# Antibody variants against the copper chaperone PCu(A)C

A strand glutamate, neighbored in sequence by a histidine and a pair of prolines, marked the antibody's site on the copper chaperone PCu(A)C from Devosia. All structures and binding outcomes here were computed, not measured.

Target sequence: MKNLILAALVGGWATTVFGAELPMMLVDDLMVEEAWARVKPDGVEVYLVINNRNLTGVGPLGIEVPGATMTQVVRSDGGTFEPTLPPHAELYMQPGGVRVEATGISVGGKVPVSVSLGEARVTFNARILGAGEPPPDHHDYDHS

Starting antibody Fv: VH: QITLKESGPTLVKPTQTLTLTCTFSGFSLPGGGDIVSWIRQPPGKALEWLASISSRDKKFYNPSLKSRLTVTKDTSKNQVVLTMTNMDPVDTATYYCARMDFEGLDYWGQGTLVTVSS VL: DIQMTQSPSSLSTSVGDRVTITCRASQDIKQFLAWYQQKPGKAPKLLIYDASSLQSGVASRFSGSGSGTDFTFTISSLQPEDVATYFCQQLYTVSFTFGQGTKLEIK

Residues were numbered sequentially along each chain, not by an antibody scheme. In the starting model, heavy-chain R56 paired with that glutamate, target E90, while the light chain lay against the target loops around G57 and P87. Each mutant was made from, and compared with, the best design so far, called the baseline.

## 1. Light-chain positions 31 and 92

The light-chain edits were Q to N at position 31 and Y to R at position 92. Q31 had grazed target G59, P60 and T84, while Y92 lay against target T56 and G57, bonding backbone to backbone with G57. Set against the baseline, the mutant was a far weaker predicted binder. It gave no reliable pose, so lost aromatic packing was only a possible cause.

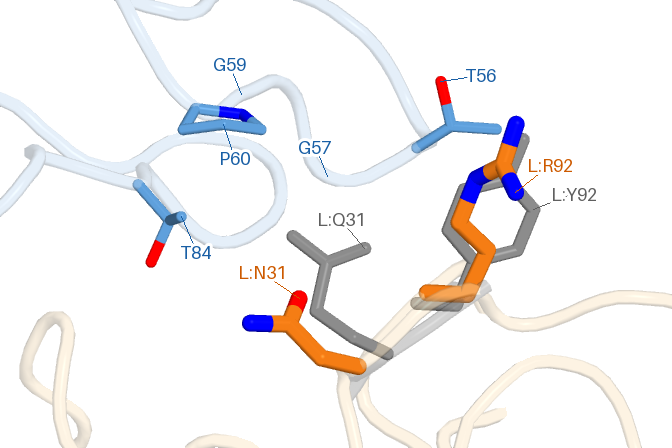
Light-chain Y to R at position 92 and Q to N at position 31 near target T56, G57 and T84, with old side chains gray, new ones orange and target residues blue. In every panel, a dashed line is a polar contact in that particular model; the text counts only contacts that most of the models share.

## 2. Heavy-chain position 56 and light-chain position 91

This mutant combined R to N at heavy-chain position 56 with L to V at light-chain position 91. The arginine had formed salt bridges with target E33 and E90, and the leucine had brushed target P86 and P87. Predicted binding stayed about level, and the baseline was kept. Both new residues made only glancing contacts, suggesting that the salt bridges were dispensable in this combination.

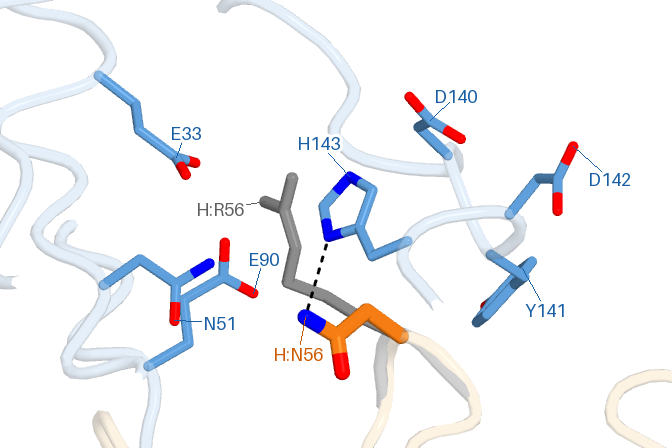
Heavy-chain R to N at position 56, with target E33, N51, E90 and Y141.

## 3. Heavy-chain position 56 and light-chain position 32

The edits were R to Y at heavy-chain position 56 and F to L at light-chain position 32. The arginine had paired with target E33 and E90, and the phenylalanine had covered target G57 and V58. In silico, this looked like a large downgrade. The antibody could not be placed with confidence. Since mutant 2 tolerated losing the arginine, tyrosine's bulk or the missing light-chain ring seemed likelier causes.

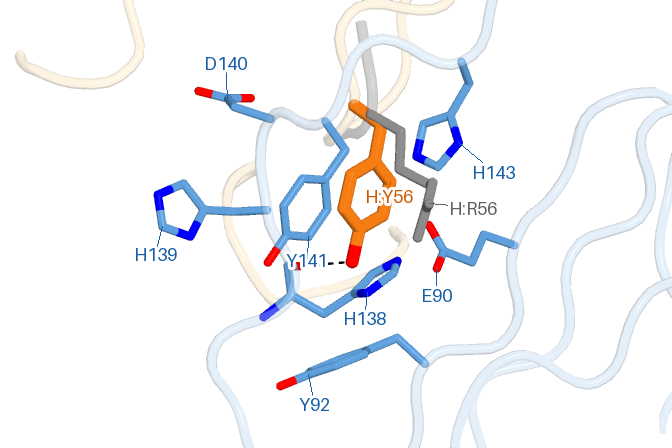
Heavy-chain R to Y at position 56, with target E90, Y92, H138 and Y141.

## 4. Heavy-chain position 34

The single edit was D to V at heavy-chain position 34, a CDR-H1 residue without stable target contact. The mutant was predicted to bind more strongly and became the baseline. Valine made no stable contact either, but light-chain L91 now rested on target P86. Replacing a charge with a branched hydrophobic group may have settled the loops indirectly.

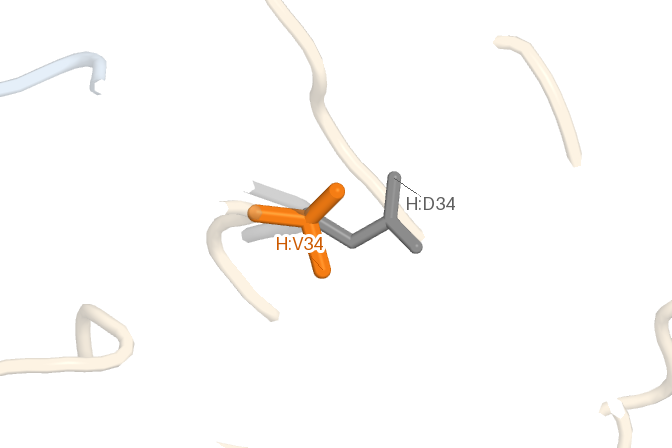
Heavy-chain D to V at position 34, with no target residue close enough to draw.

## 5. Heavy-chain position 102 and light-chain position 96

Both edits were F to L, at heavy-chain position 102 and light-chain position 96. The first ring had contacted target F81, L91 and V98, and the second target P87. Predicted binding went up, and both edits were carried forward. Heavy-chain L102 lay against target L85, while light-chain L96 had no lasting contact. The smaller CDR-H3 residue may have fitted this hydrophobic patch better, although neither edit was tested alone.

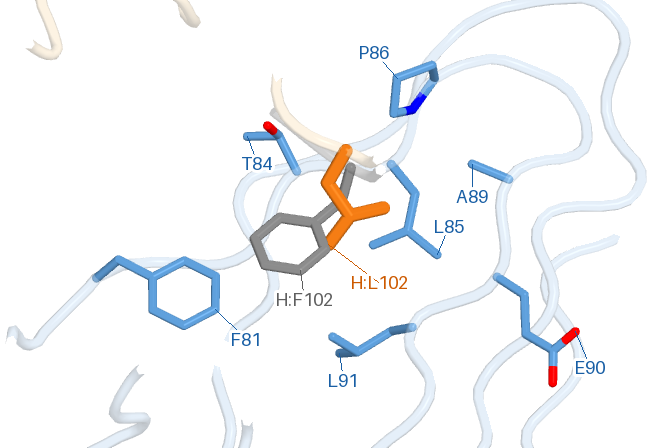
Heavy-chain F to L at position 102, with target F81, L85 and L91.

## 6. Heavy-chain position 103 and light-chain positions 32 and 92

Heavy-chain E to D at position 103 accompanied light-chain F to Y at position 32 and Y to K at position 92. The glutamate had formed a salt bridge with target R75, and the two rings had together covered target T56 to V58 and T84 to P86. The computed result was a severe downgrade, and no dependable pose emerged. A shorter acid, an added hydroxyl or a lost ring could each have contributed.

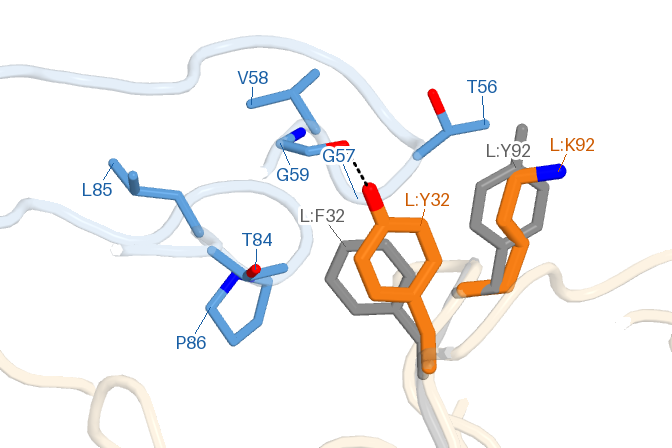
Light-chain F to Y at position 32 and Y to K at position 92, with target T56 to G59 and T84 to P86.

## 7. Heavy-chain positions 30 and 102 and light-chain position 52

Heavy-chain P to D at position 30 and L to F at position 102 came with light-chain S to T at position 52. Only the leucine had held a steady contact, with target L85. The mutant was a weaker predicted binder than the baseline. Heavy-chain D30 hydrogen-bonded to target H139, and heavy-chain F102 returned to target F81, L91 and V98. However, light-chain F32 lost target L85 and P86, perhaps because the larger CDR-H3 residue shifted the fit.

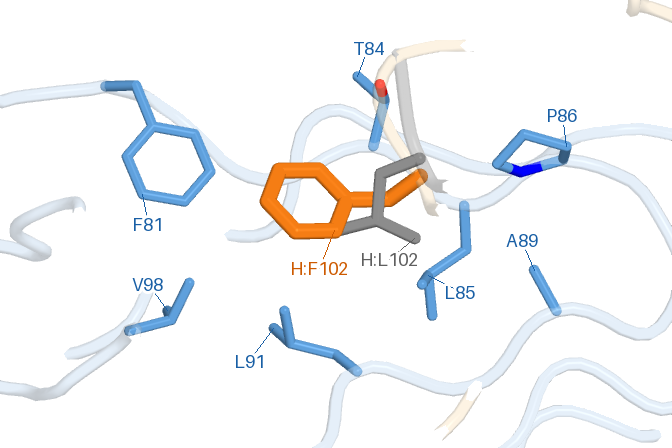
Heavy-chain L to F at position 102, with target F81, L85, L91 and V98.

## 8. Heavy-chain position 60 and light-chain position 32

The edits were F to N at heavy-chain position 60, which had leaned on target H88, and F to W at light-chain position 32, which had spanned the target's G57 and P86 loops. Modelled binding went down. Asparagine hydrogen-bonded to target H88, and tryptophan kept its predecessor's partners. Despite gains elsewhere, light-chain D50 lost its hydrogen bond to target T84 and light-chain Y92 its packing against target G57, possibly through crowding by the larger ring.

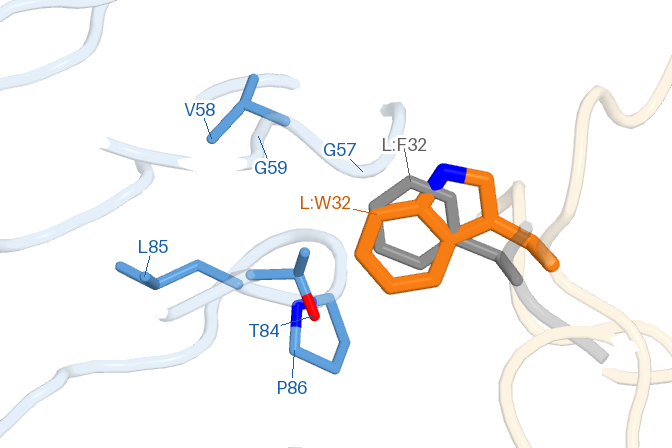
Light-chain F to W at position 32, with target G57, V58, T84 and P86.

## 9. Heavy-chain positions 32 and 33

The heavy-chain edits were G to S at position 32 and G to L at position 33, where the glycines had skimmed target Y92 and E90, respectively. In silico, the pair looked like a downgrade. Leucine reached target E90, Y92 and H138, while serine stayed peripheral. The added contacts may not have repaid the loss of glycine's backbone freedom.

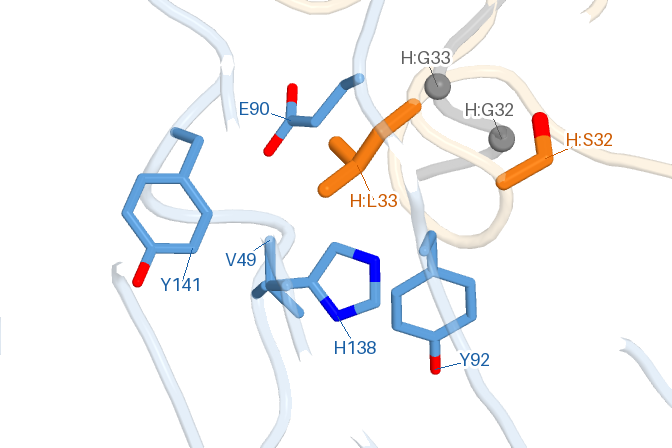
Heavy-chain G to S at position 32 and G to L at position 33, with target E90, Y92 and H138.

## 10. Heavy-chain position 30

The edit was P to S at heavy-chain position 30, which had no consistent target partner. The mutant was a roughly equivalent predicted binder and was not retained. Serine also lacked a partner. The backbone of heavy-chain G33 gained a hydrogen bond to target E90, apparently with little net benefit.

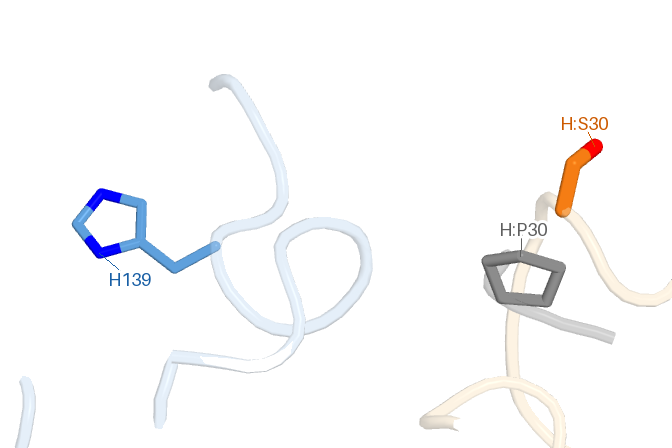
Heavy-chain P to S at position 30, with target H139.

## 11. Heavy-chain position 102 and light-chain position 94

This mutant paired L to F at heavy-chain position 102 with V to A at light-chain position 94. The leucine had touched target L85, and the valine target L55 and P87. Predicted binding fell steeply. Alanine scarcely reached those partners, and phenylalanine met target F81, L91 and V98. As in mutant 7, light-chain F32 lost target L85 and P86. Poorer light-chain packing probably outweighed new hydrogen bonds to target G59 and D77.

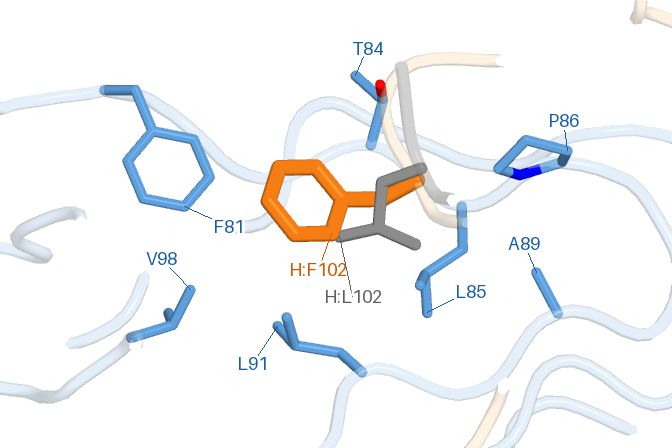
Heavy-chain L to F at position 102, with target F81, L85, P86, L91 and V98.

## 12. Light-chain positions 49 and 94

The light-chain edits were Y to Q at position 49 and V to Y at position 94. The framework tyrosine had lain against target R75 and hydrogen-bonded to it, while the valine touched target L55 and P87. Computation indicated a downgrade. Glutamine only grazed target R75, and the new tyrosine engaged target L55, adding a backbone hydrogen bond, but left P87. Either loss could have explained the decline.

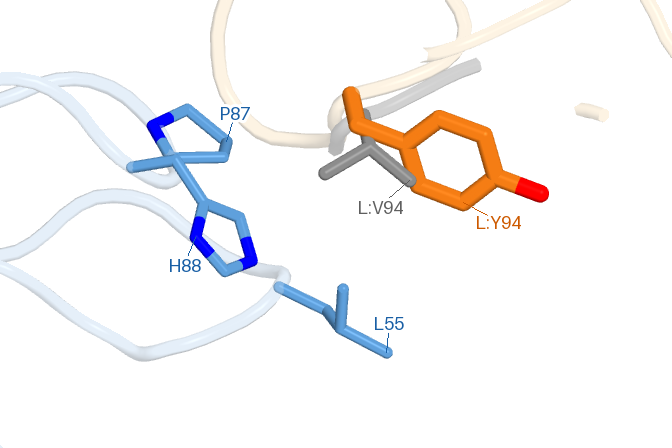
Light-chain V to Y at position 94, with target L55, P87 and H88.

## 13. Heavy-chain positions 31 and 56

The heavy-chain edits were G to V at position 31 and R to T at position 56. The glycine had brushed target Y92 and H139, and the arginine had bridged target E33 and E90 while touching N51. Against the baseline, this was a weaker predicted binder. Valine met target H139, but threonine held no contact. Given mutant 2, lost salt bridges alone seemed an incomplete explanation, and restricting the glycine-rich loop may have mattered.

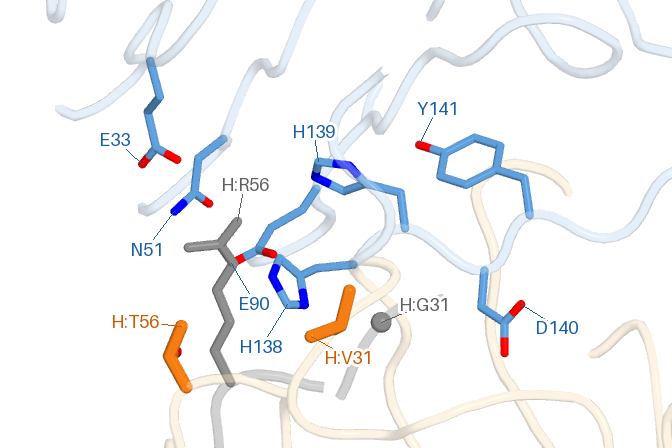
Heavy-chain G to V at position 31 and R to T at position 56, with target E33, N51, E90 and H139.

## 14. Heavy-chain position 30 and light-chain positions 31 and 96

Heavy-chain P to S at position 30 joined light-chain Q to I at position 31 and L to F at position 96. The glutamine had skimmed target G59, P60 and T84, and the others lacked stable contacts. Predicted binding rose, and the mutant became the baseline. The restored phenylalanine rested on target P87, while serine and isoleucine made only faint contacts. Heavy-chain G33, R56 and M100 gained contacts with target E90, Y141 and P86, respectively. Serine alone had been neutral in mutant 10, so better coverage of the target prolines was a plausible but unproven reason.

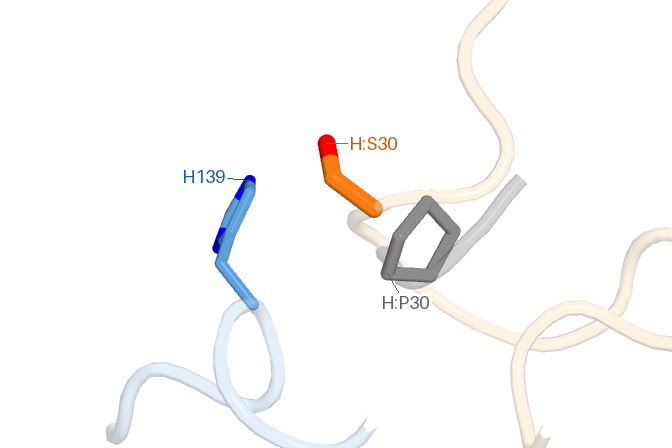
Heavy-chain P to S at position 30 near target H139, with the old binder laid onto the new pose.

## 15. Light-chain position 56

The edit was S to G at light-chain position 56, which had just reached target D77. In silico it looked like a wash, and the baseline stood. Glycine gave up that marginal contact, which had presumably contributed little.

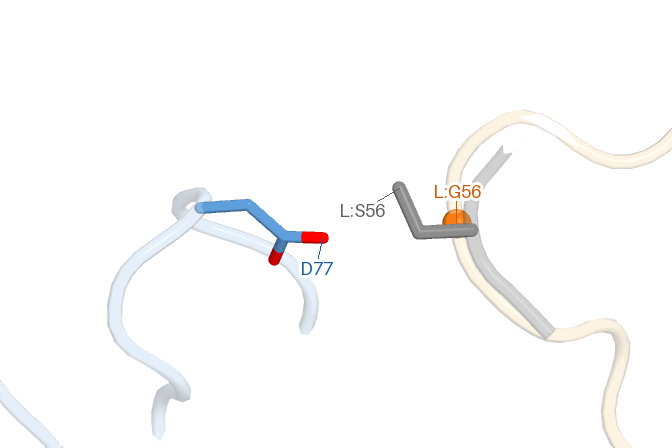
Light-chain S to G at position 56, with target D77.

## 16. Heavy-chain position 32 and light-chain position 92

The edits were G to V at heavy-chain position 32, which had grazed target E90 and Y92, and Y to L at light-chain position 92, which had covered target T56 and G57. The mutant was predicted to bind more weakly than the baseline. Leucine kept the packing and backbone bond with target G57 but lost T56, while valine brushed target H138. Target E90 exchanged its hydrogen bond with heavy-chain G33 for one with heavy-chain S55. Reduced aromatic coverage or an altered CDR-H1 may have been responsible.

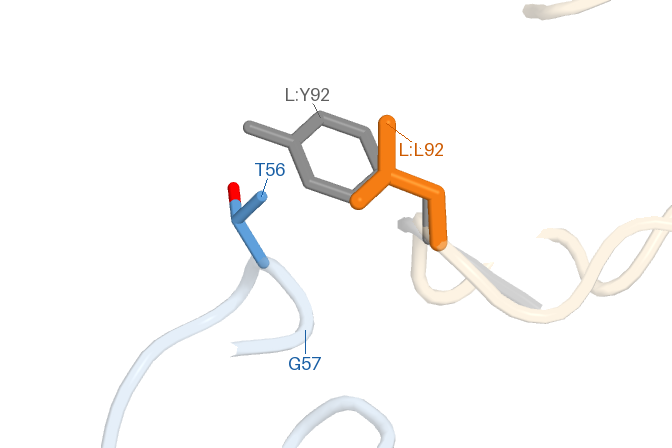
Light-chain Y to L at position 92, with target T56 and G57.

## The final design and the target's preferences

The best design overall was mutant 14: VH: QITLKESGPTLVKPTQTLTLTCTFSGFSLSGGGVIVSWIRQPPGKALEWLASISSRDKKFYNPSLKSRLTVTKDTSKNQVVLTMTNMDPVDTATYYCARMDLEGLDYWGQGTLVTVSS VL: DIQMTQSPSSLSTSVGDRVTITCRASQDIKIFLAWYQQKPGKAPKLLIYDASSLQSGVASRFSGSGSGTDFTFTISSLQPEDVATYFCQQLYTVSFTFGQGTKLEIK

It carried heavy-chain P to S at position 30, D to V at position 34 and F to L at position 102, plus light-chain Q to I at position 31. Its predicted binding was far better than the start's, and its interface was modelled with confidence.

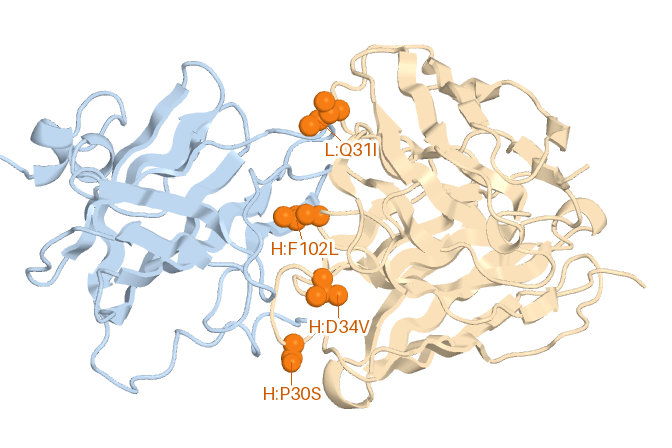
The whole final complex, with the target pale blue, the binder pale orange and side chains that differ from the start as orange spheres.

The predictions favored close nonpolar coverage of two target loops, L55 to V58 and T84 to P87. Aromatic light-chain F32, Y92 and F96 supplied it, together with medium-sized aliphatic residues at light-chain positions 91 and 94 and heavy-chain positions 100 and 102. Nearby, heavy-chain F60 covered target H88. Valine over aspartate at heavy-chain position 34 was the only gain traced to a single edit.

Polar partners surrounded this core: heavy-chain E103 and light-chain Y49 for target R75, light-chain D50 for target T84, and heavy-chain K73 and T75 for target D142. Heavy-chain R56 complemented target E33 and E90, although asparagine was tolerated there.

With the caveat that these edits came in combinations, the predictions argued against replacing the rings at light-chain positions 32, 49 and 92 or heavy-chain position 60, shrinking or enlarging light-chain V94, returning phenylalanine to heavy-chain position 102, and adding side chains to heavy-chain G31 through G33.